# Reading a nanobody interface on a fungal DRBM protein

A tryptophan, flanked by leucines and charged side chains, marks a helical surface of the target, a DRBM domain-containing protein from Agaricomycetes. The binder is a nanobody, numbered sequentially along its chain rather than by an antibody scheme.

Target sequence: MANEGTVLLNNWLQARNRVTSLSWEESTTGPRHSPQWTSVCKIDGQDYGRGTGAQKHLARDIAAKAALERLIQESE

Starting nanobody: QVQLQESGGGLVQAGGSLRLSCAASGTTGKVIFMGWYRQAPGKERELVAGIIGRTTIFYADSVKGRFTISRDNAKNTVYLQMNSLKPEDTAVYYCAVMQLSGRRGLELYQYWGQGTQVTVSS

A model of the two together, with the target as the first chain:
């Protein structure tokens, strides 16, 4: 399933009562029928991860995986 | 190359138990996830249980209280103890490992086992 990163990130945050710290900043480039999505995963307003993809959920998944790695590094 | 060796599937009557094992070898970076997904015919693959980072454990609502995930770090092996099995647990179960590797340890790679069939008869 292409959303594994976002699921894992949400679960990690939920275990710490930090789900509300998560927000997204997203943009597109290219033609409207075939856009390239960029998603930035933010934790407490800070950029924690970035991803790109042909669909929003794919860009978010990459960004979420990067953010999760950083959160684990900071807390473990 | 990361290799995953799965074992423990099979046929069991409802109410029974199975224990799945998955041994990871060839890891070259930081493993940030070890766990189990399952896929029943005609359904999307779903996360069943996982260990995120060092200490965070997740269970799908449908398996809470019946399944237990654990890890032996010395053997780089994750286990899924499945108790009180129901016919709706019938699926192919996949071990999954996510590792950070590559230059500076910043690239996330995801590896899957070949899957093991679990069949629960009524």

All structures and outcomes here are computed predictions, plausible but untested by experiment. Each design alters the incumbent, the best binder so far, and is compared with it.

## Design 1

The binder's Gln99, in CDR3, has no steady contact with the target. Is p.Gln99Leu worth making?

Not for binding; no real difference is predicted. Leucine finds no partner either, so its hydrophobicity probably goes unused. The starting nanobody remains the incumbent.

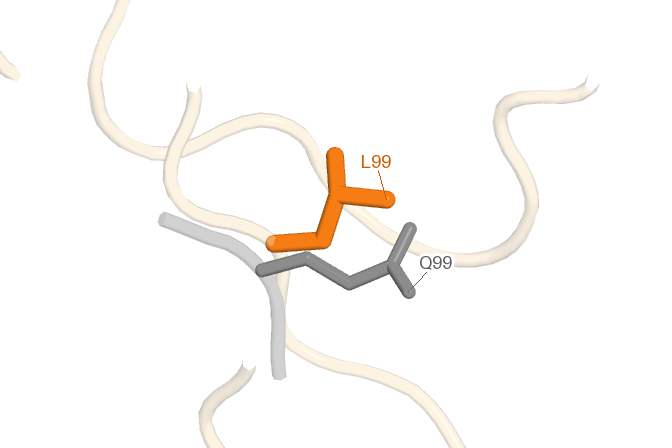
p.Gln99Leu, with the old side chain gray and the new one orange; target residues, blue in these close-ups, are too distant to appear. Each close-up shows one of several predicted models, with close polar atoms joined by dashes; the text goes by what most predictions agree on, which may be fewer bonds.

## Design 2

Phe58 in CDR2 rests against the target's Asn11. Suppose someone swaps in p.Phe58Asp. Would that be an upgrade?

No, it is a predicted downgrade, and it is dropped. The model cannot place this binder with confidence. A short, charged side chain is probably a poor substitute for the ring's broad surface.

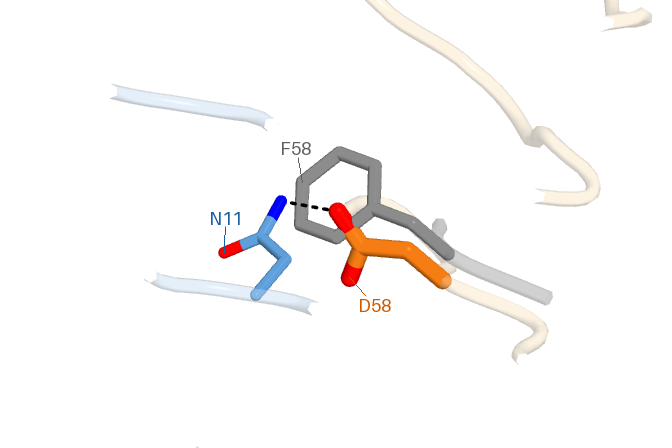
p.Phe58Asp beside the target's Asn11.

## Design 3

Leu108 in CDR3 lies against the target's Lys65. Is p.Leu108Asn a neutral change?

No, it is predicted to help binding, and it becomes the incumbent. Asparagine makes no steady contact, but the binder's Met98 now reaches Lys65. A smaller, polar residue may leave methionine room to settle against the lysine's hydrocarbon stem.

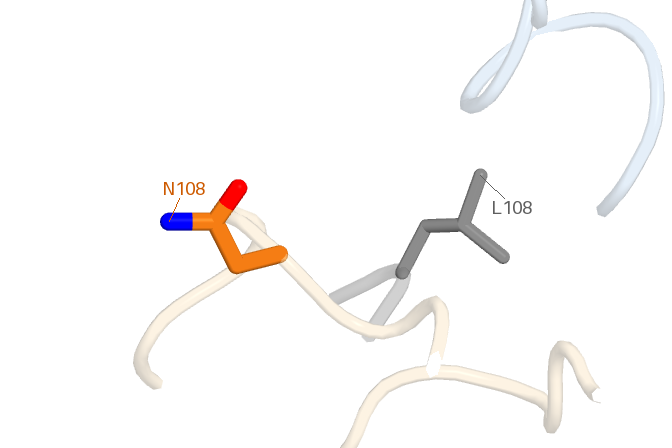
p.Leu108Asn, with the old binder laid onto the new pose and no target residue near enough to draw.

## Design 4

In CDR3, Leu100 leans on the target's Glu69, while Gln110 only grazes its Glu4 and Lys65. How does p.Leu100His/p.Gln110His compare with the incumbent?

It outperforms it in predicted affinity, and both changes carry forward. His100 packs against Glu69 and hydrogen-bonds to it and to the target's Gln73. His110 packs against Glu4 and hydrogen-bonds to it. The binder's Ile32 and Phe58 pick up the target's Leu68 and Val7, respectively, while the framework's Arg45 and Trp112 release Met1 and Glu4.

Histidine offers both a flat face and a hydrogen-bond donor, which plausibly suits these glutamates. Neither change can be credited alone.

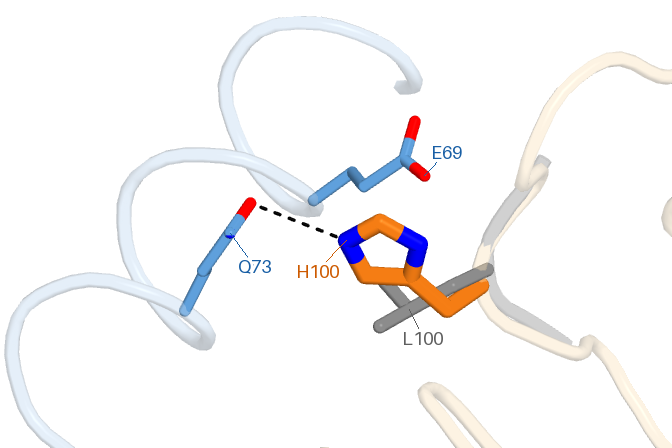
p.Leu100His with the target's Glu69 and Gln73.

## Design 5

Thr55 in CDR2 just brushes the target's Arg16. Does p.Thr55Asp improve binding in the model?

No, it is roughly neutral and is not kept. Aspartate might seem a good partner for arginine, but it lands near the target's Glu76, a like charge. Trp112 regains the target's Glu4, while Ile32 and Phe58 lose their new contacts. These effects may cancel.

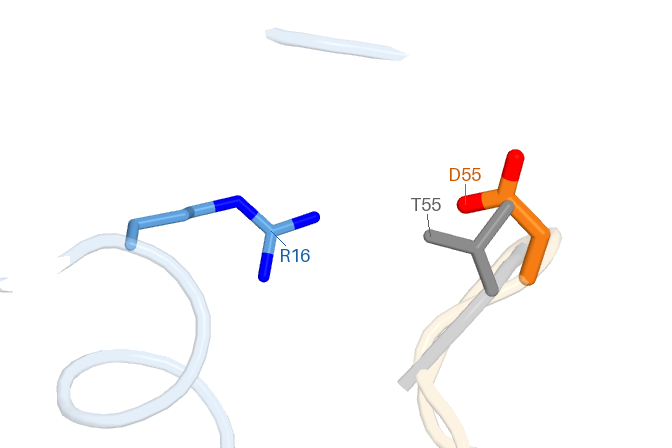
p.Thr55Asp near the target's Arg16.

## Design 6

Phe33 in CDR1 sits against the target's Leu8. Is p.Phe33Leu worth making?

Probably, yes. A gain in binding is predicted, and this design takes over as incumbent. Leucine keeps the Leu8 contact, and the binder's Tyr37 and His110 both reach the target's Met1. The smaller hydrophobic side chain may let the surfaces fit together more closely.

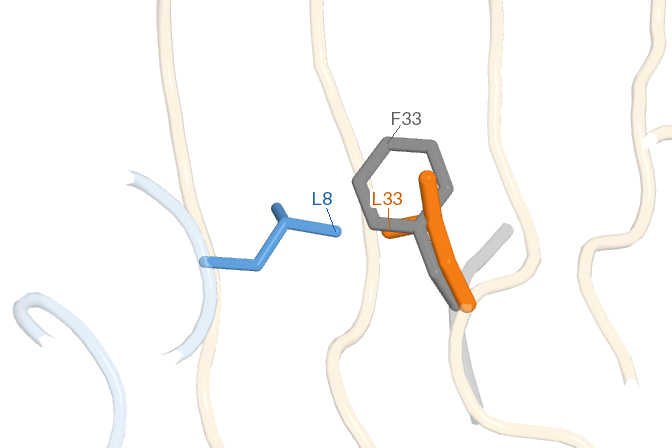
p.Phe33Leu against the target's Leu8.

## Design 7

Met98 in CDR3 spans the target's Glu4, Leu8 and Lys65. Would swapping in p.Met98Thr be an upgrade?

No, the model predicts a severe downgrade, and methionine stays. Threonine holds none of those contacts, and His110 loses the target's Met1. Bridging such separate partners apparently takes a long, flexible, nonpolar side chain.

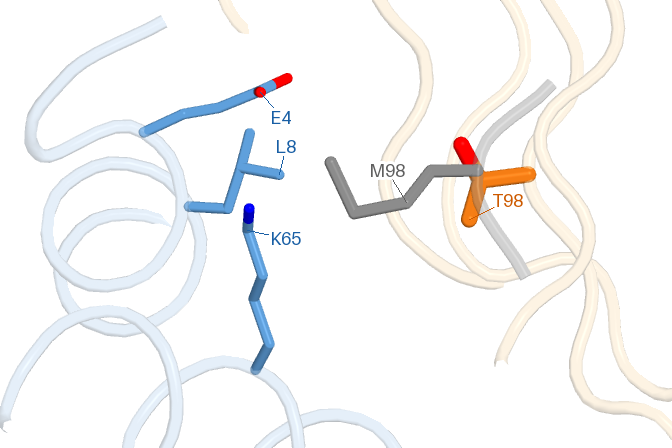
p.Met98Thr with the target's Glu4, Leu8 and Lys65.

## Design 8

Lys30 in CDR1 skims the target's Glu69 and Gln73. Thr56 in CDR2 packs against its Trp12 and hydrogen-bonds to its Arg16. Is p.Lys30Asn/p.Thr56Leu neutral?

No, it is predicted to be highly detrimental and is discarded. The binder adopts a different pose, with Asn30 out of steady contact and Leu56 against the target's Leu8, Leu68 and Ile72. Losing threonine's hydroxyl may remove a hydrogen bond that orients the loop, though the lost lysine could also matter.

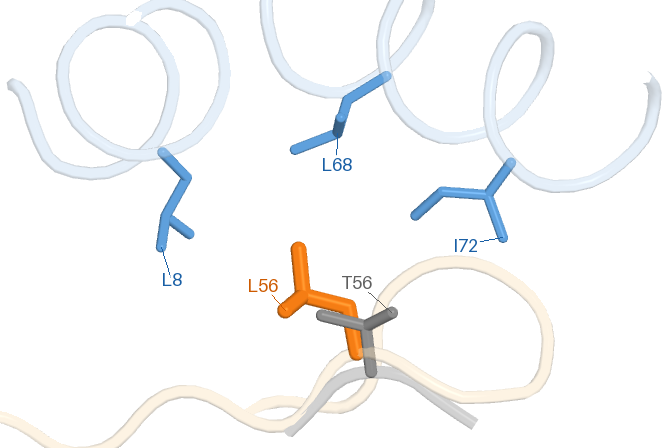
p.Thr56Leu with the target's Leu8, Leu68 and Ile72, the old binder laid onto the new pose.

## Design 9

His110 in CDR3 touches the target's Met1 and hydrogen-bonds to its Glu4. How does p.His110Asn compare with the incumbent?

It falls far short in predicted affinity, so histidine is retained. Asparagine loses both contacts, although the binder's Arg45 returns to Met1. An amide can donate hydrogen bonds too, but this one probably lacks the ring's reach and packing surface.

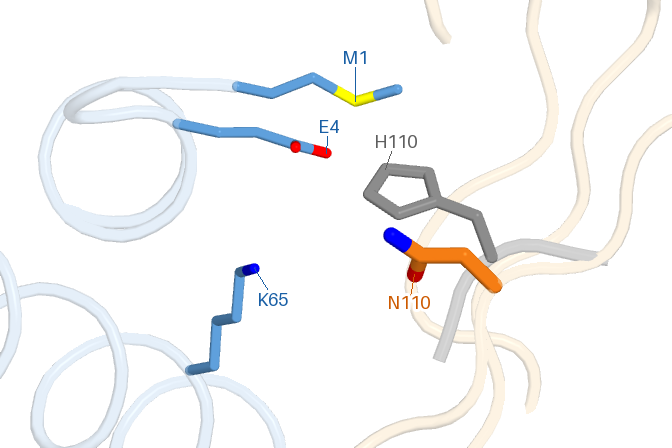
p.His110Asn with the target's Met1, Glu4 and Lys65.

## Design 10

Gly29 in CDR1 has no steady target contact, and Asn108 in CDR3 lightly touches the target's Lys65, Ala66 and Glu69. Does p.Gly29Tyr/p.Asn108Gly improve modelled binding?

No, it makes it much worse, and the incumbent stands. The pose shifts: Tyr29 finds no partner, while Gly108 forms a backbone-to-backbone hydrogen bond with the target's Arg50. The binder's Ile32 trades Leu68 for Lys65 and Ala66, Leu33 trades Leu8 for Lys65, and Tyr37 loses Met1. The new hydrogen bond seems poor compensation for leaving the target's leucines.

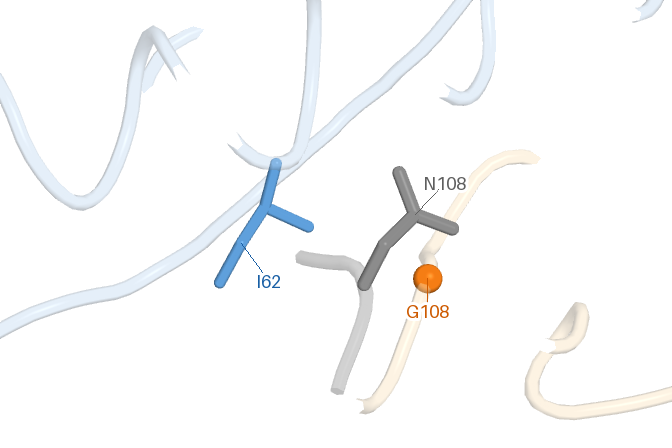
p.Asn108Gly near the target's Ile62, with the old binder laid onto the new pose.

## Design 11

Gly29 in CDR1 makes no steady contact with the target. Is p.Gly29Tyr worth making on its own?

Probably not; binding is predicted to fall sharply, and the change is rejected. Tyrosine again has no partner, and the pose again shifts. The binder's Lys30 gains a salt bridge to Glu69 and a hydrogen bond to Gln73, and Ile32 meets Ala66. However, Ile32 leaves the target's Leu68, and both Leu33 and Ile52 leave its Leu8.

Tyrosine alone therefore suffices for a large predicted loss, perhaps because its bulk reshapes CDR1.

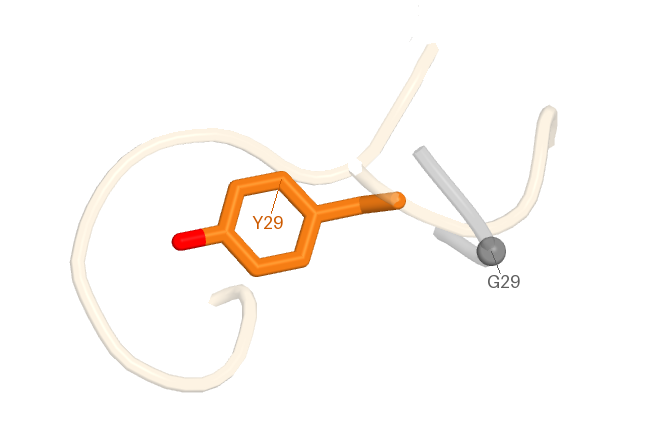
p.Gly29Tyr, with the old binder laid onto the new pose and no target residue within drawing range.

## Design 12

Gly53 in CDR2 grazes the target's Ile72, as Asn108 in CDR3 does its Lys65, Ala66 and Glu69. Suppose someone introduces p.Gly53Ser/p.Asn108Arg. Is that an upgrade?

No, it is a steep predicted downgrade and is set aside. No reliable pose emerges. Serine may crowd a tight spot, or arginine may be too large and too close to Lys65's positive charge. The two cannot be separated here.

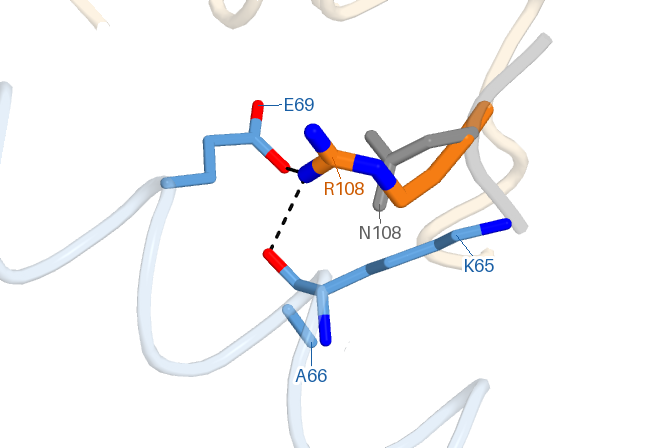
p.Asn108Arg with the target's Lys65, Ala66 and Glu69.

## Design 13

Ile52 in CDR2 nestles among the target's Leu8, Trp12 and Leu68. Is p.Ile52Val neutral?

No, it is predicted to weaken binding, so isoleucine stays. Valine keeps only Leu68, while the binder's Thr56 picks up the target's Asn11. Being one carbon smaller, valine probably leaves this hydrophobic patch underfilled.

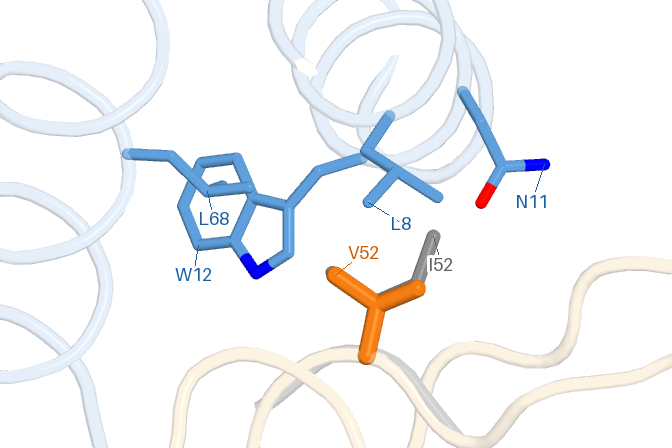
p.Ile52Val with the target's Leu8, Asn11, Trp12 and Leu68.

## Design 14

Ile32 in CDR1 contacts the target's Leu68 and Glu69, and Ile52 in CDR2 covers its Leu8, Trp12 and Leu68. How does p.Ile32Phe/p.Ile52Asn measure up to the incumbent?

It trails far behind in predicted affinity and is not adopted. The model finds no convincing pose. Asparagine would bring a polar amide into the hydrophobic patch, and phenylalanine may be too bulky next door; either could be responsible.

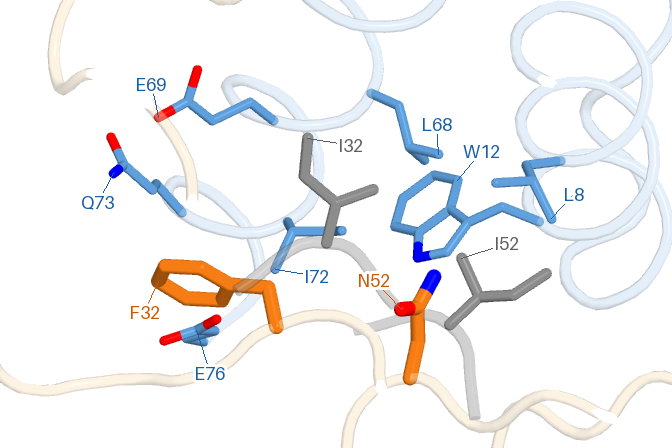
p.Ile32Phe/p.Ile52Asn laid onto the earlier pose, with target residues including Leu8, Trp12, Leu68 and Glu69.

## Design 15

Gly29 in CDR1 still has no steady partner on the target. Does p.Gly29Asn improve predicted binding?

No, it is about neutral, and the incumbent holds. Asparagine makes no steady contact either. Since it is tolerated, tyrosine's problem is more likely its size or character than the loss of glycine itself.

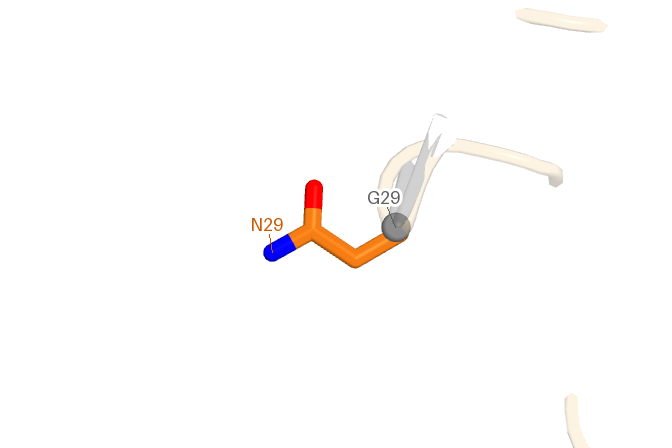
p.Gly29Asn, with no target residue close enough to show.

## Design 16

In CDR2, Gly53 brushes the target's Ile72, and Phe58 now only skims its Val7 and Asn11. Is p.Gly53Arg/p.Phe58Leu worth making?

Probably not; a large drop in binding is predicted, and neither change is kept. The pose is too uncertain to supply an explanation. Arginine may not fit where glycine does, or the ring at 58 may matter more than its light contacts suggest.

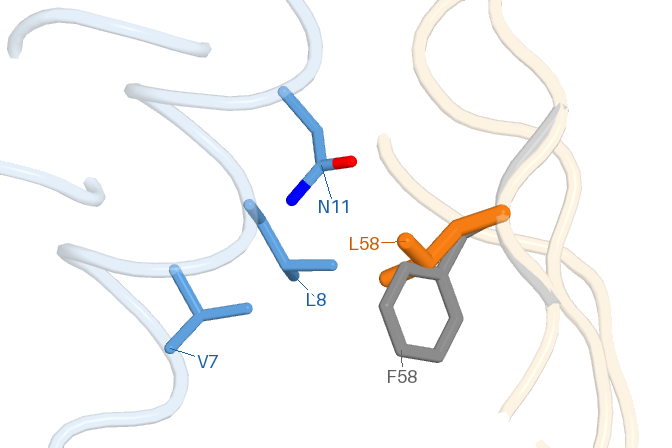
p.Phe58Leu laid onto the earlier pose, with the target's Val7, Leu8 and Asn11.

## What the predictions favor

The best binder is design 6, carrying p.Phe33Leu/p.Leu100His/p.Leu108Asn/p.Gln110His. It is predicted to bind far better than the starting nanobody, with a confidently modelled interface.

Final nanobody: QVQLQESGGGLVQAGGSLRLSCAASGTTGKVILMGWYRQAPGKERELVAGIIGRTTIFYADSVKGRFTISRDNAKNTVYLQMNSLKPEDTAVYYCAVMQHSGRRGLENYHYWGQGTQVTVSS

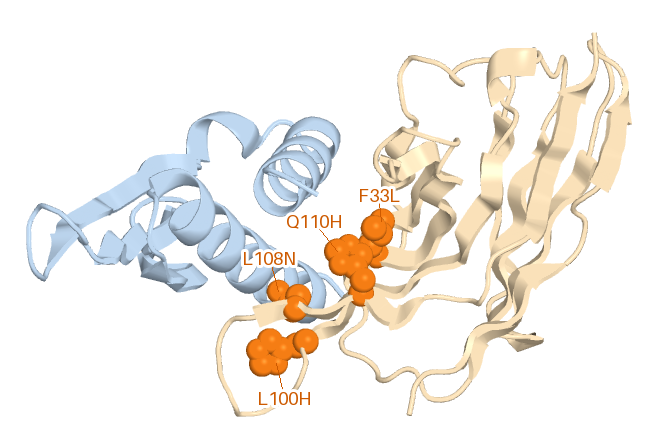
The final complex, target pale blue and binder pale orange, with side chains that differ from the start as orange spheres.

The predictions favor well-fitted nonpolar side chains over the target's Leu8, Trp12 and Leu68. The binder supplies Ile32, Leu33 and Ile52, with the long Met98 linking Leu8 to Glu4 and Lys65. Size matters in both directions: leucine beats phenylalanine at 33, whereas valine seems too small at 52.

Around this patch, they favor side chains that can both pack and hydrogen-bond. His110 and the framework's Tyr37 engage the target's Met1 and Glu4, and Thr56 engages its Trp12 and Arg16. His100 rests on the target's Glu69, Arg54 on its Glu76 and Trp112 on its Met1. At binder position 108, the small, polar asparagine is preferred to leucine.

They disfavor threonine at binder position 98, asparagine at 110, aspartate at 58 and tyrosine at 29. Replacing Gly53 or Thr56 also looks risky, though both are only tested alongside other changes. Above all, the models warn against gaining polar contacts at the cost of sliding off the target's leucines.